The surface covered by the binder was a largely helical face of an Hpt domain protein from Lysobacter, where hydrophobic side chains lay among polar and charged ones, many of them basic. The binder was a 66-residue miniprotein. All structures were predicted, and every binding outcome was calculated from them rather than measured.

Target sequence: MTIHFPELAKLLENDQNKLQRVVWEFYRSSIKDLRRLEQAAAANEWQSVQRLAQRIQIGCLQLGEHDAANAAAGLAHSSAEFFADAYRQSLPQIVQTLDRAEEFVARGIAERNLPPDSAGVDITRH

Starting binder sequence: MKIKDLIKLSEEEISSLSEKQQSAVRFIQEGYENGLDPAYYVRVKYLVFNDDDYPVDKEDVEEELQ

Structure prediction before any mutation:
Amino acid sequence: MTIHFPELAKLLENDQNKLQRVVWEFYRSSIKDLRRLEQAAAANEWQSVQRLAQRIQIGCLQLGEHDAANAAAGLAHSSAEFFADAYRQSLPQIVQTLDRAEEFVARGIAERNLPPDSAGVDITRH
Amino acid sequence: MKIKDLIKLSEEEISSLSEKQQSAVRFIQEGYENGLDPAYYVRVKYLVFNDDDYPVDKEDVEEELQ
């Protein structure tokens, strides 16, 4: 329950600062890819939709976010006929992972900007 | 070692690395093969192989991929 992005955390030996750096890059890239995917679908560029969905899928897998990866995979096989339904079904899972990524980064920044307030340290003395 | 070198490593060459380095190479190769944003996997290369958490800019990314 407290392990965030378990595959990536394993790679980075649970270093929270390093994890936050890579998760931020994942978030930035995935938001851009999702926006481009929507534009490609509107332009009927289905090979682009497939490619962008695969990029999101692989990024999610590398973080260990399997539900989002499966949702992104569902978009990779879209066509003009099925895209609206596939997108409506898949987007919530992808957004949920992106929201977790954003929250994780924001929490990491807040923790670095606050003085240590002795969680796990004797707060009655220095 | 730059990203351009890491993406060319064979399975035999990968297995000669530390476990952490093996995981990083596989992560990087997967990102490269699937066209992920280079900033994403270049960051991992710096964090694992250089043990360095400095800001990676666009020029660094381009140099890694030349």

The starting binder engaged the target through its third helix (K20, F27, E30, N34), the following loop (G35 to D37), its fourth helix (Y40, R43, V44, L47) and a later loop (D51, D53). Each variant was built on, and compared with, the best design so far, called the parent sequence. Substitutions always refer to the binder.

The first variant, E30S/A39R/Y40K, was strongly disfavored by the calculation. Binder Y40 had rested against target V22, E25 and F26, and E30 had hydrogen-bonded to target Q62, while A39 only grazed the surface. Lysine replaces a ring poorly and serine has little reach, but no reliable complex emerged to distinguish these effects.

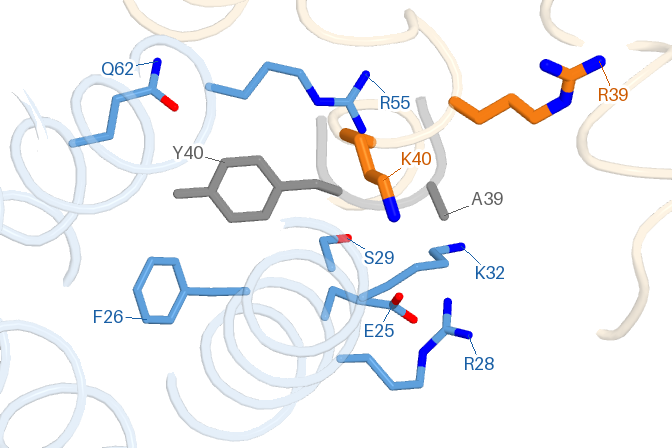
Y40K and A39R overlaid on the parent pose near target E25, F26 and R28, with old side chains gray, new ones orange and target residues blue. Here and below, any dashes link polar atoms that lie close in one sampled model; the text goes by what most predictions agree on, which may be fewer bonds.

L36I alone caused a large decrease in predicted affinity. The loop leucine had nestled against target R55 and I58, whereas the isoleucine variant could not be placed with confidence. As the two are isomers, shape probably mattered, and branching next to the backbone may not suit this loop.

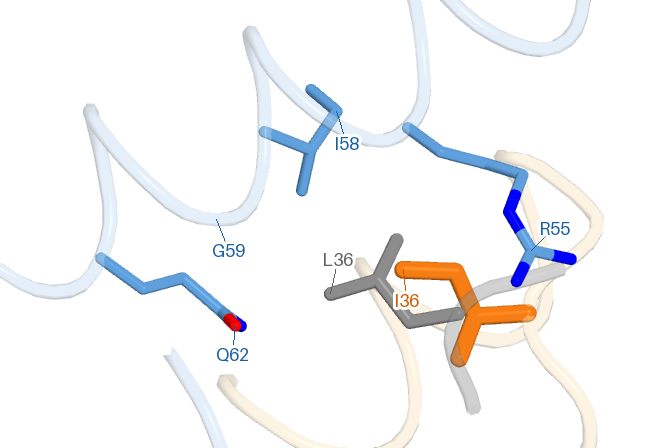
L36I overlaid on the parent pose beside target R55 and I58.

Predicted affinity also fell sharply with L36Y/L47I/D51H, which had no dependable pose. Besides enlarging position 36, this variant altered the leucine contacting target L12 and K18 and removed the aspartate paired with that lysine. Any of these could have contributed.

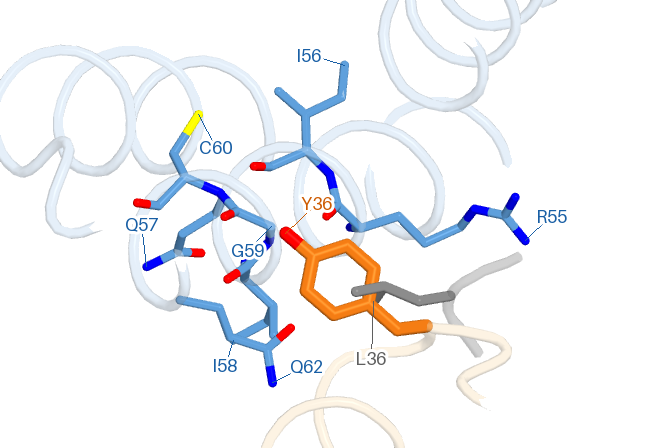
L36Y overlaid on the parent pose near target R55, I58 and G59.

G31A was strongly favored and entered the parent sequence. Like the glycine, the alanine only brushed target Q62, but binder Y40 gained a hydrogen bond to that glutamine. Alanine is a better helix former than glycine, so it may have steadied the third helix while adding little bulk.

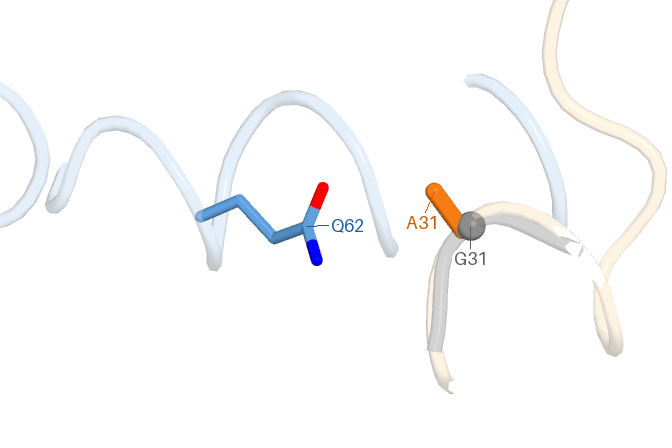
G31A beside target Q62.

The calculation strongly disfavored A24E/F27H/G35R and left its pose unresolved. Binder F27 had lain against target L8, L11 and Q62, a largely nonpolar setting that histidine should suit less well. Charges also arrived at position 24, beside target L11, and at position 35, whose backbone had bonded to target R55.

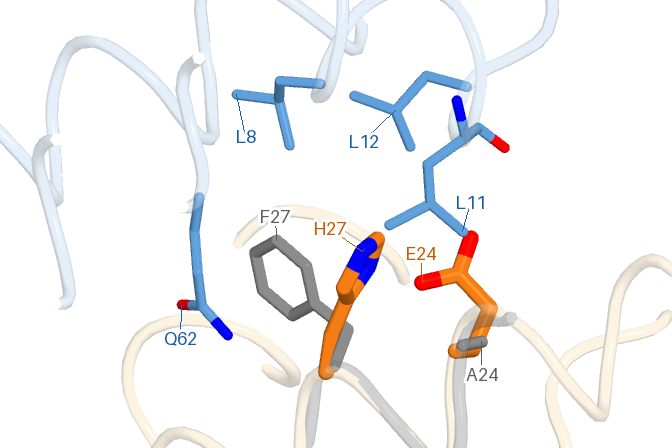
F27H and A24E overlaid on the parent pose near target L8, L11 and Q62.

With A24L/F27W/A31E, predicted affinity decreased steeply. All three side chains grew along the helix facing target L8, L11 and Q62. Crowding was plausible, although without a credible model it could not be located.

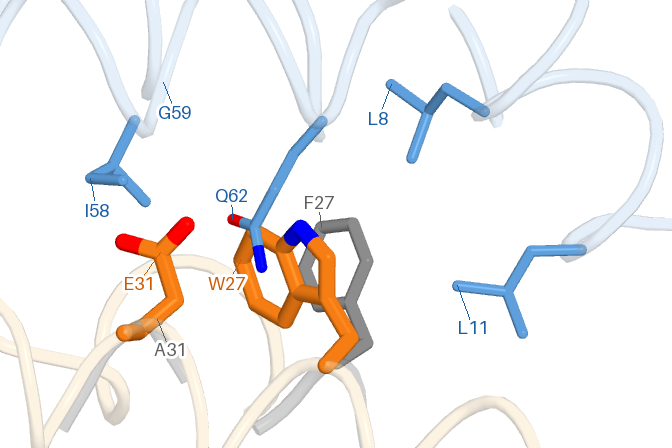
F27W and A31E overlaid on the parent pose near target L8, L11 and Q62.

K20R/N34V/A39V lowered predicted affinity substantially. The arginine preserved the salt bridge to target E13 and bonded to the backbone of target L11, but approached the like-charged target K18. Binder V34 still touched target I58 but lacked the asparagine's hydrogen bond to target Q54, and V39 remained marginal. Binder L36 and D37 also lost packing against target I58 and S29, respectively, suggesting a disturbed loop.

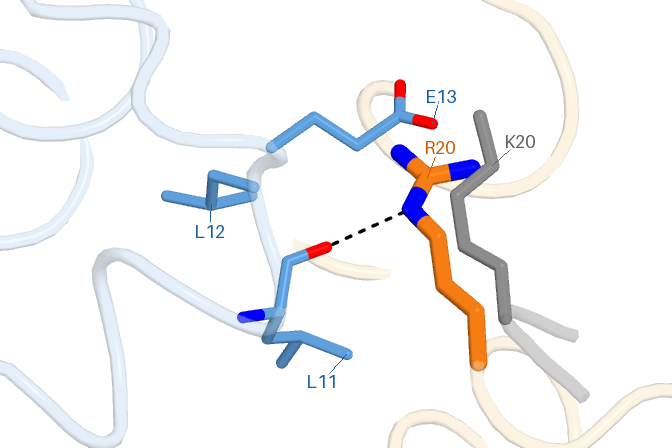
K20R beside target L11, L12 and E13.

D37N/R43Y/D53G was heavily disfavored, with no trustworthy placement. It removed the charges that had paired binder D37 with target K32, binder R43 with target E25 and binder D53 with target R21. Their combined loss may have been too costly.

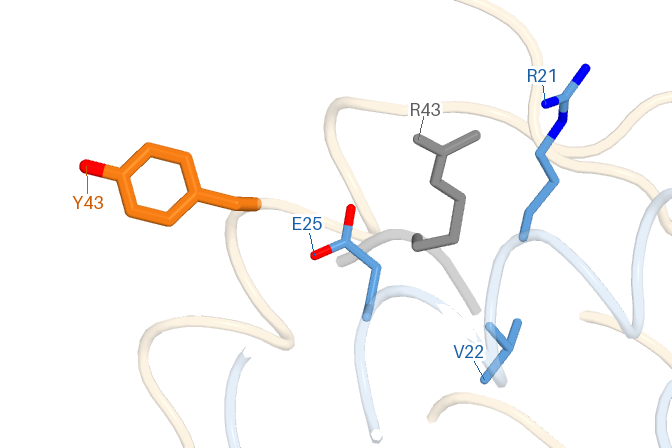
R43Y overlaid on the parent pose near target R21, V22 and E25.

A large drop in predicted affinity followed E30N/G35K/L36E, for which the pose was uncertain. Asparagine might not reach target Q62 as binder E30 had, the lysine brought positive charge near target R55, and the new glutamate replaced a leucine covering target I58.

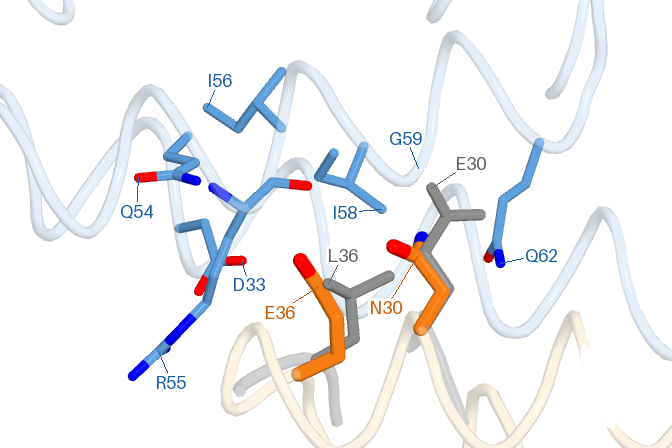
L36E and E30N overlaid on the parent pose near target R55, I58 and Q62.

E30Q/R43M/Y46W increased predicted affinity and was carried forward. Binder Q30 kept the contact with target I58 and the hydrogen bond to target Q62. Methionine gave up the salt bridge to target E25, but ended a close approach of like charges with target R21 and lay against both that residue and target V22. Binder W46, like the tyrosine, made no consistent contact, while binder Y54 gained a backbone hydrogen bond to target R21. Relief of repulsion was an attractive explanation, though no substitution was tested alone.

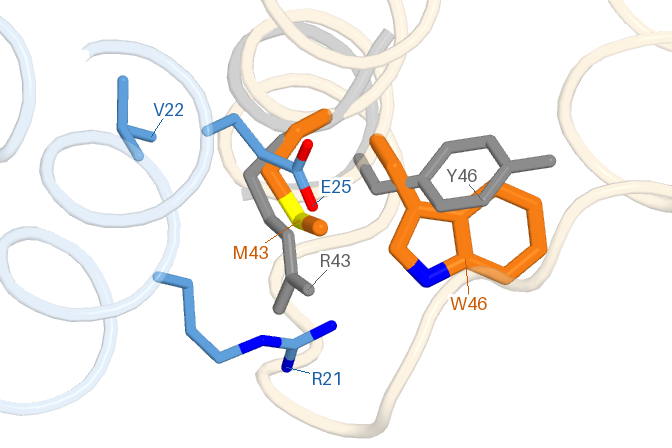
R43M and Y46W near target R21, V22 and E25, with the old binder overlaid on the new pose.

G35W/A39R/M43D was strongly disfavored. Binder D43 formed a salt bridge with target R21, but lost the contact with target V22 and sat near the acidic target E25. Binder R39 reached E25 too, but approached the like-charged target R28. The backbone bond from position 35 to target R55 survived, whereas binder D37 lost its pairing with target K32. On such a mixed surface, a new charge can apparently meet repulsion as readily as attraction.

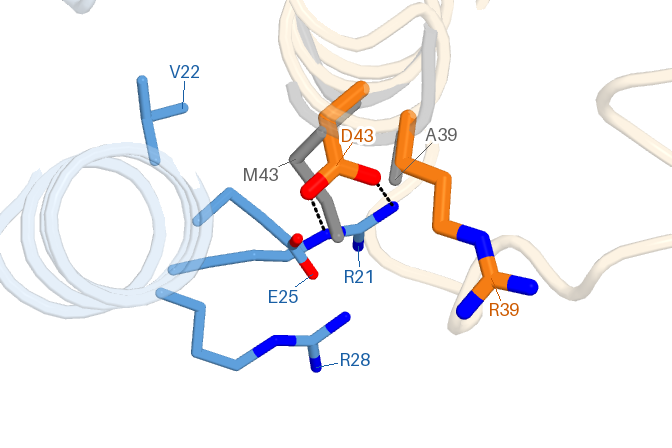
M43D and A39R near target R21, V22, E25 and R28.

Predicted affinity decreased greatly for N34D/L36I/Y40E, which yielded no convincing complex. L36I had already been disfavored on its own and might have sufficed. In addition, position 34 gained a charge beside target I58, and an acid replaced the ring next to target V22, E25 and F26.

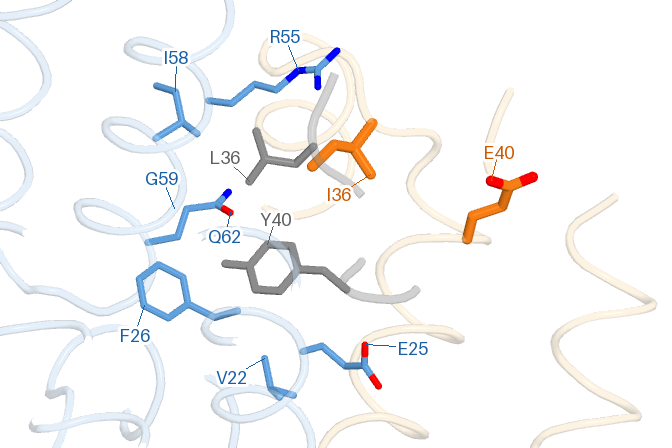
Y40E and L36I overlaid on the parent pose near target E25, F26, R55 and I58.

The single substitution K20S produced a steep fall in predicted affinity. Serine still touched target E13, bonded to the backbone of target L11 and avoided repulsion from target K18, but could not form the lysine's salt bridge to E13. The distant bond between binder Y40 and target Q62 also disappeared. The ion pair may therefore have helped to position the whole binder.

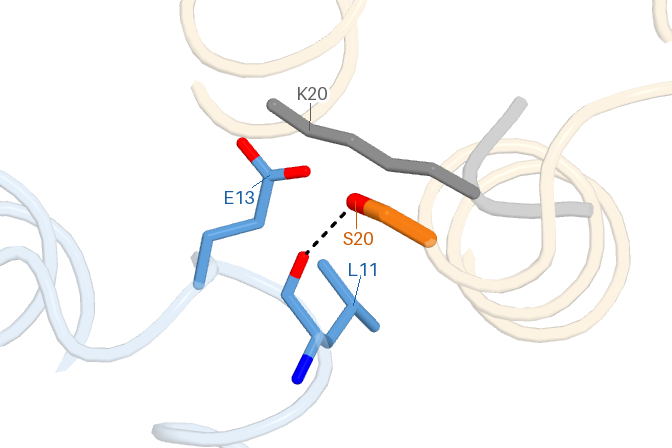
K20S beside target L11 and E13.

The calculation weighed heavily against D37E/A39Y/V56W. Binder D37 had paired with both target R28 and K32; the longer glutamate retained only the K32 pairing and came near the acidic target D33. Binder Y39 scarcely reached target E25, and W56 found no stable partner. The shorter acid seemed the better fit, although its effect was not isolated.

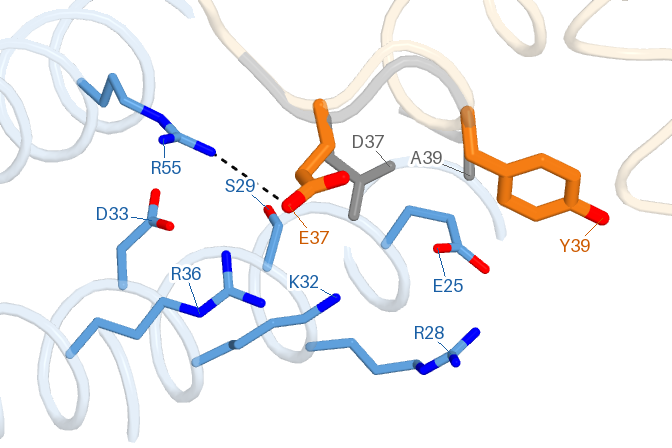
D37E and A39Y near target E25, R28, K32 and D33.

Y40F, which removed only a hydroxyl group, sharply decreased predicted affinity. The ring still lay against target V22, E25 and F26, but the hydrogen bond to target Q62 was gone. This implied that the position rewarded a polar tip as well as aromatic packing.

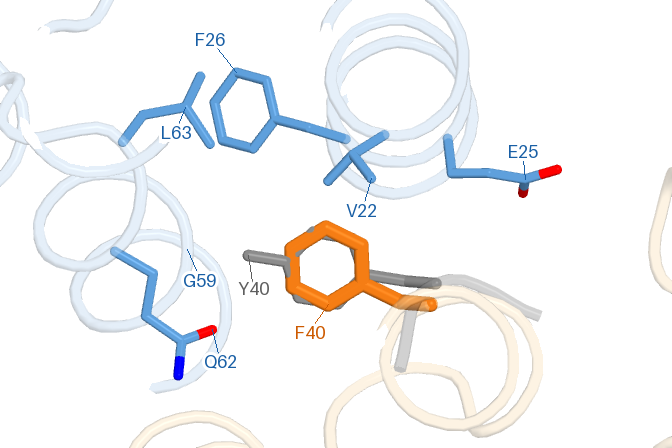
Y40F among target V22, E25, F26 and Q62.

F27Y/Q30S/Y54L was markedly disfavored and could not be positioned reliably. It added a hydroxyl near target L8 and L11, shortened the side chain bonded to target Q62, and replaced the residue whose backbone had bonded to target R21. The individual costs remained unknown.

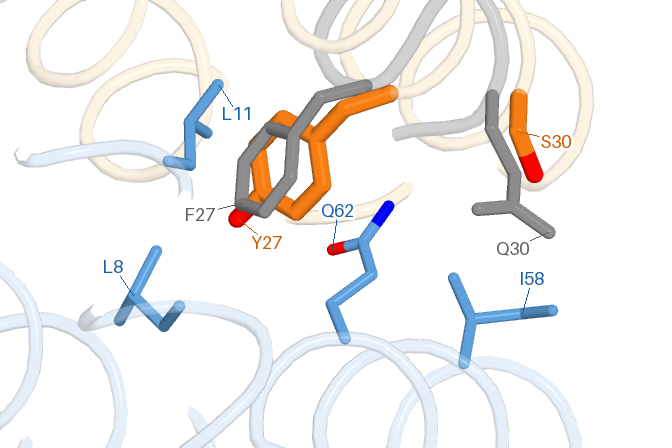
F27Y and Q30S near target L8, L11, I58 and Q62.

For A31I/M43K/Y54Q, the decrease in predicted affinity was again large and the pose doubtful. Isoleucine may have been too bulky beside target Q62, and lysine restored a positive charge next to target R21, whose partner at binder position 54 was also changed.

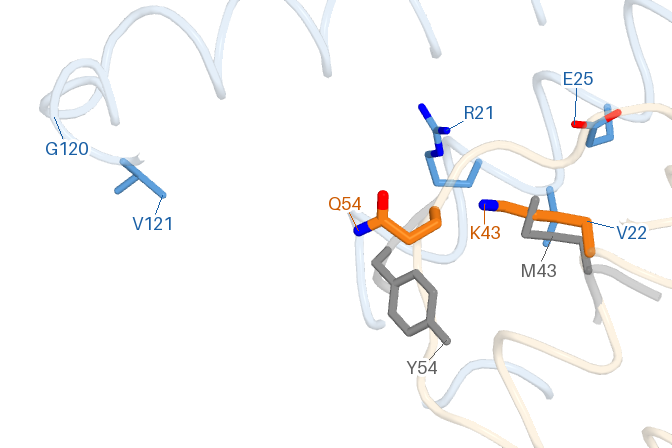
M43K and Y54Q near target R21, V22 and E25.

A31H/L36A/D53V fared far worse in the calculation, with no well-defined complex. Histidine enlarged position 31, alanine removed most of the side chain covering target R55 and I58, and valine replaced an acid whose backbone had bonded to target R21.

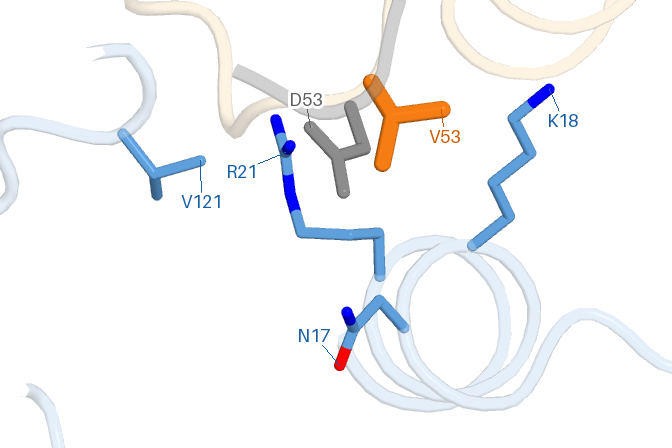
D53V overlaid on the parent pose near target K18 and R21.

S16K/L47A/V56P was favored and became the parent sequence. Neither binder K16 nor P56 contacted the target consistently. Binder A47 kept the backbone bond and packing with target K18 and also touched target L12. Binder W46 now lay against target K18 and R21, and P55 against R21, although binder D51 lost its salt bridge to K18 and Y54 its bond to R21. The smaller residue may have let the helix settle closer, or proline may have stiffened the loop; these possibilities were not separated.

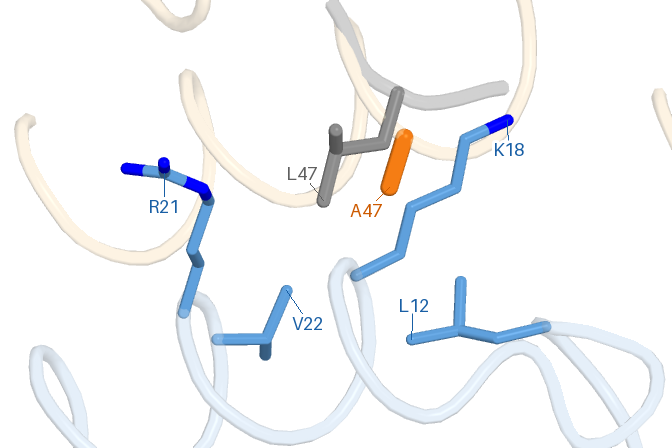
L47A among target L12, K18, R21 and V22.

This design was the best overall. It carried S16K, E30Q, G31A, R43M, Y46W, L47A and V56P, and had a confidently modelled interface and a much higher predicted affinity than the starting binder.

Final binder sequence: MKIKDLIKLSEEEISKLSEKQQSAVRFIQQAYENGLDPAYYVMVKWAVFNDDDYPPDKEDVEEELQ

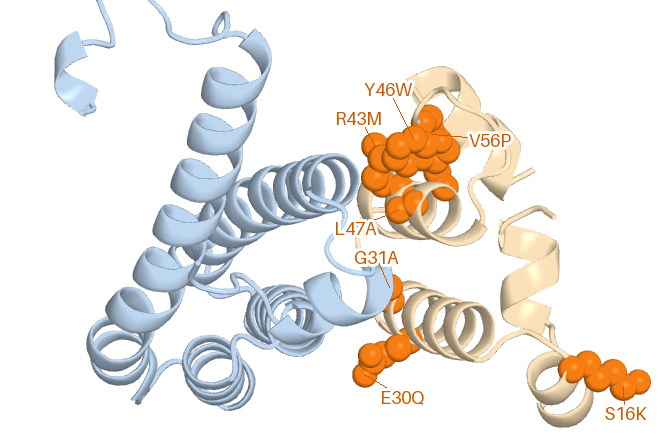
The final complex, with the target pale blue, the binder pale orange and side chains differing from the start shown as orange spheres.

For this target, the predictions most clearly favored four binder residues, each supported by a single substitution: tyrosine at 40, packed against target V22 and F26 and bonded to target Q62; leucine at 36, against target R55 and I58; lysine at 20, paired with target E13; and alanine rather than glycine at 31.

Evidence from combined substitutions was less direct. It favored phenylalanine at 27 against target L8 and L11, glutamine at 30 reaching target Q62, asparagine at 34 bonded to target Q54, glycine at 35, and aspartate at 37 paired with target R28 and K32. Along the fourth helix, M43, V44, W46, A47 and V48 supplied a nonpolar face for target L11, L12, K18, R21 and V22. The calculations argued against isoleucine at 36, loss of the hydroxyl at 40 and serine at 20, and, more tentatively, against bulk at 31 or charge at 39 and 43, where the target presented acidic and basic side chains close together.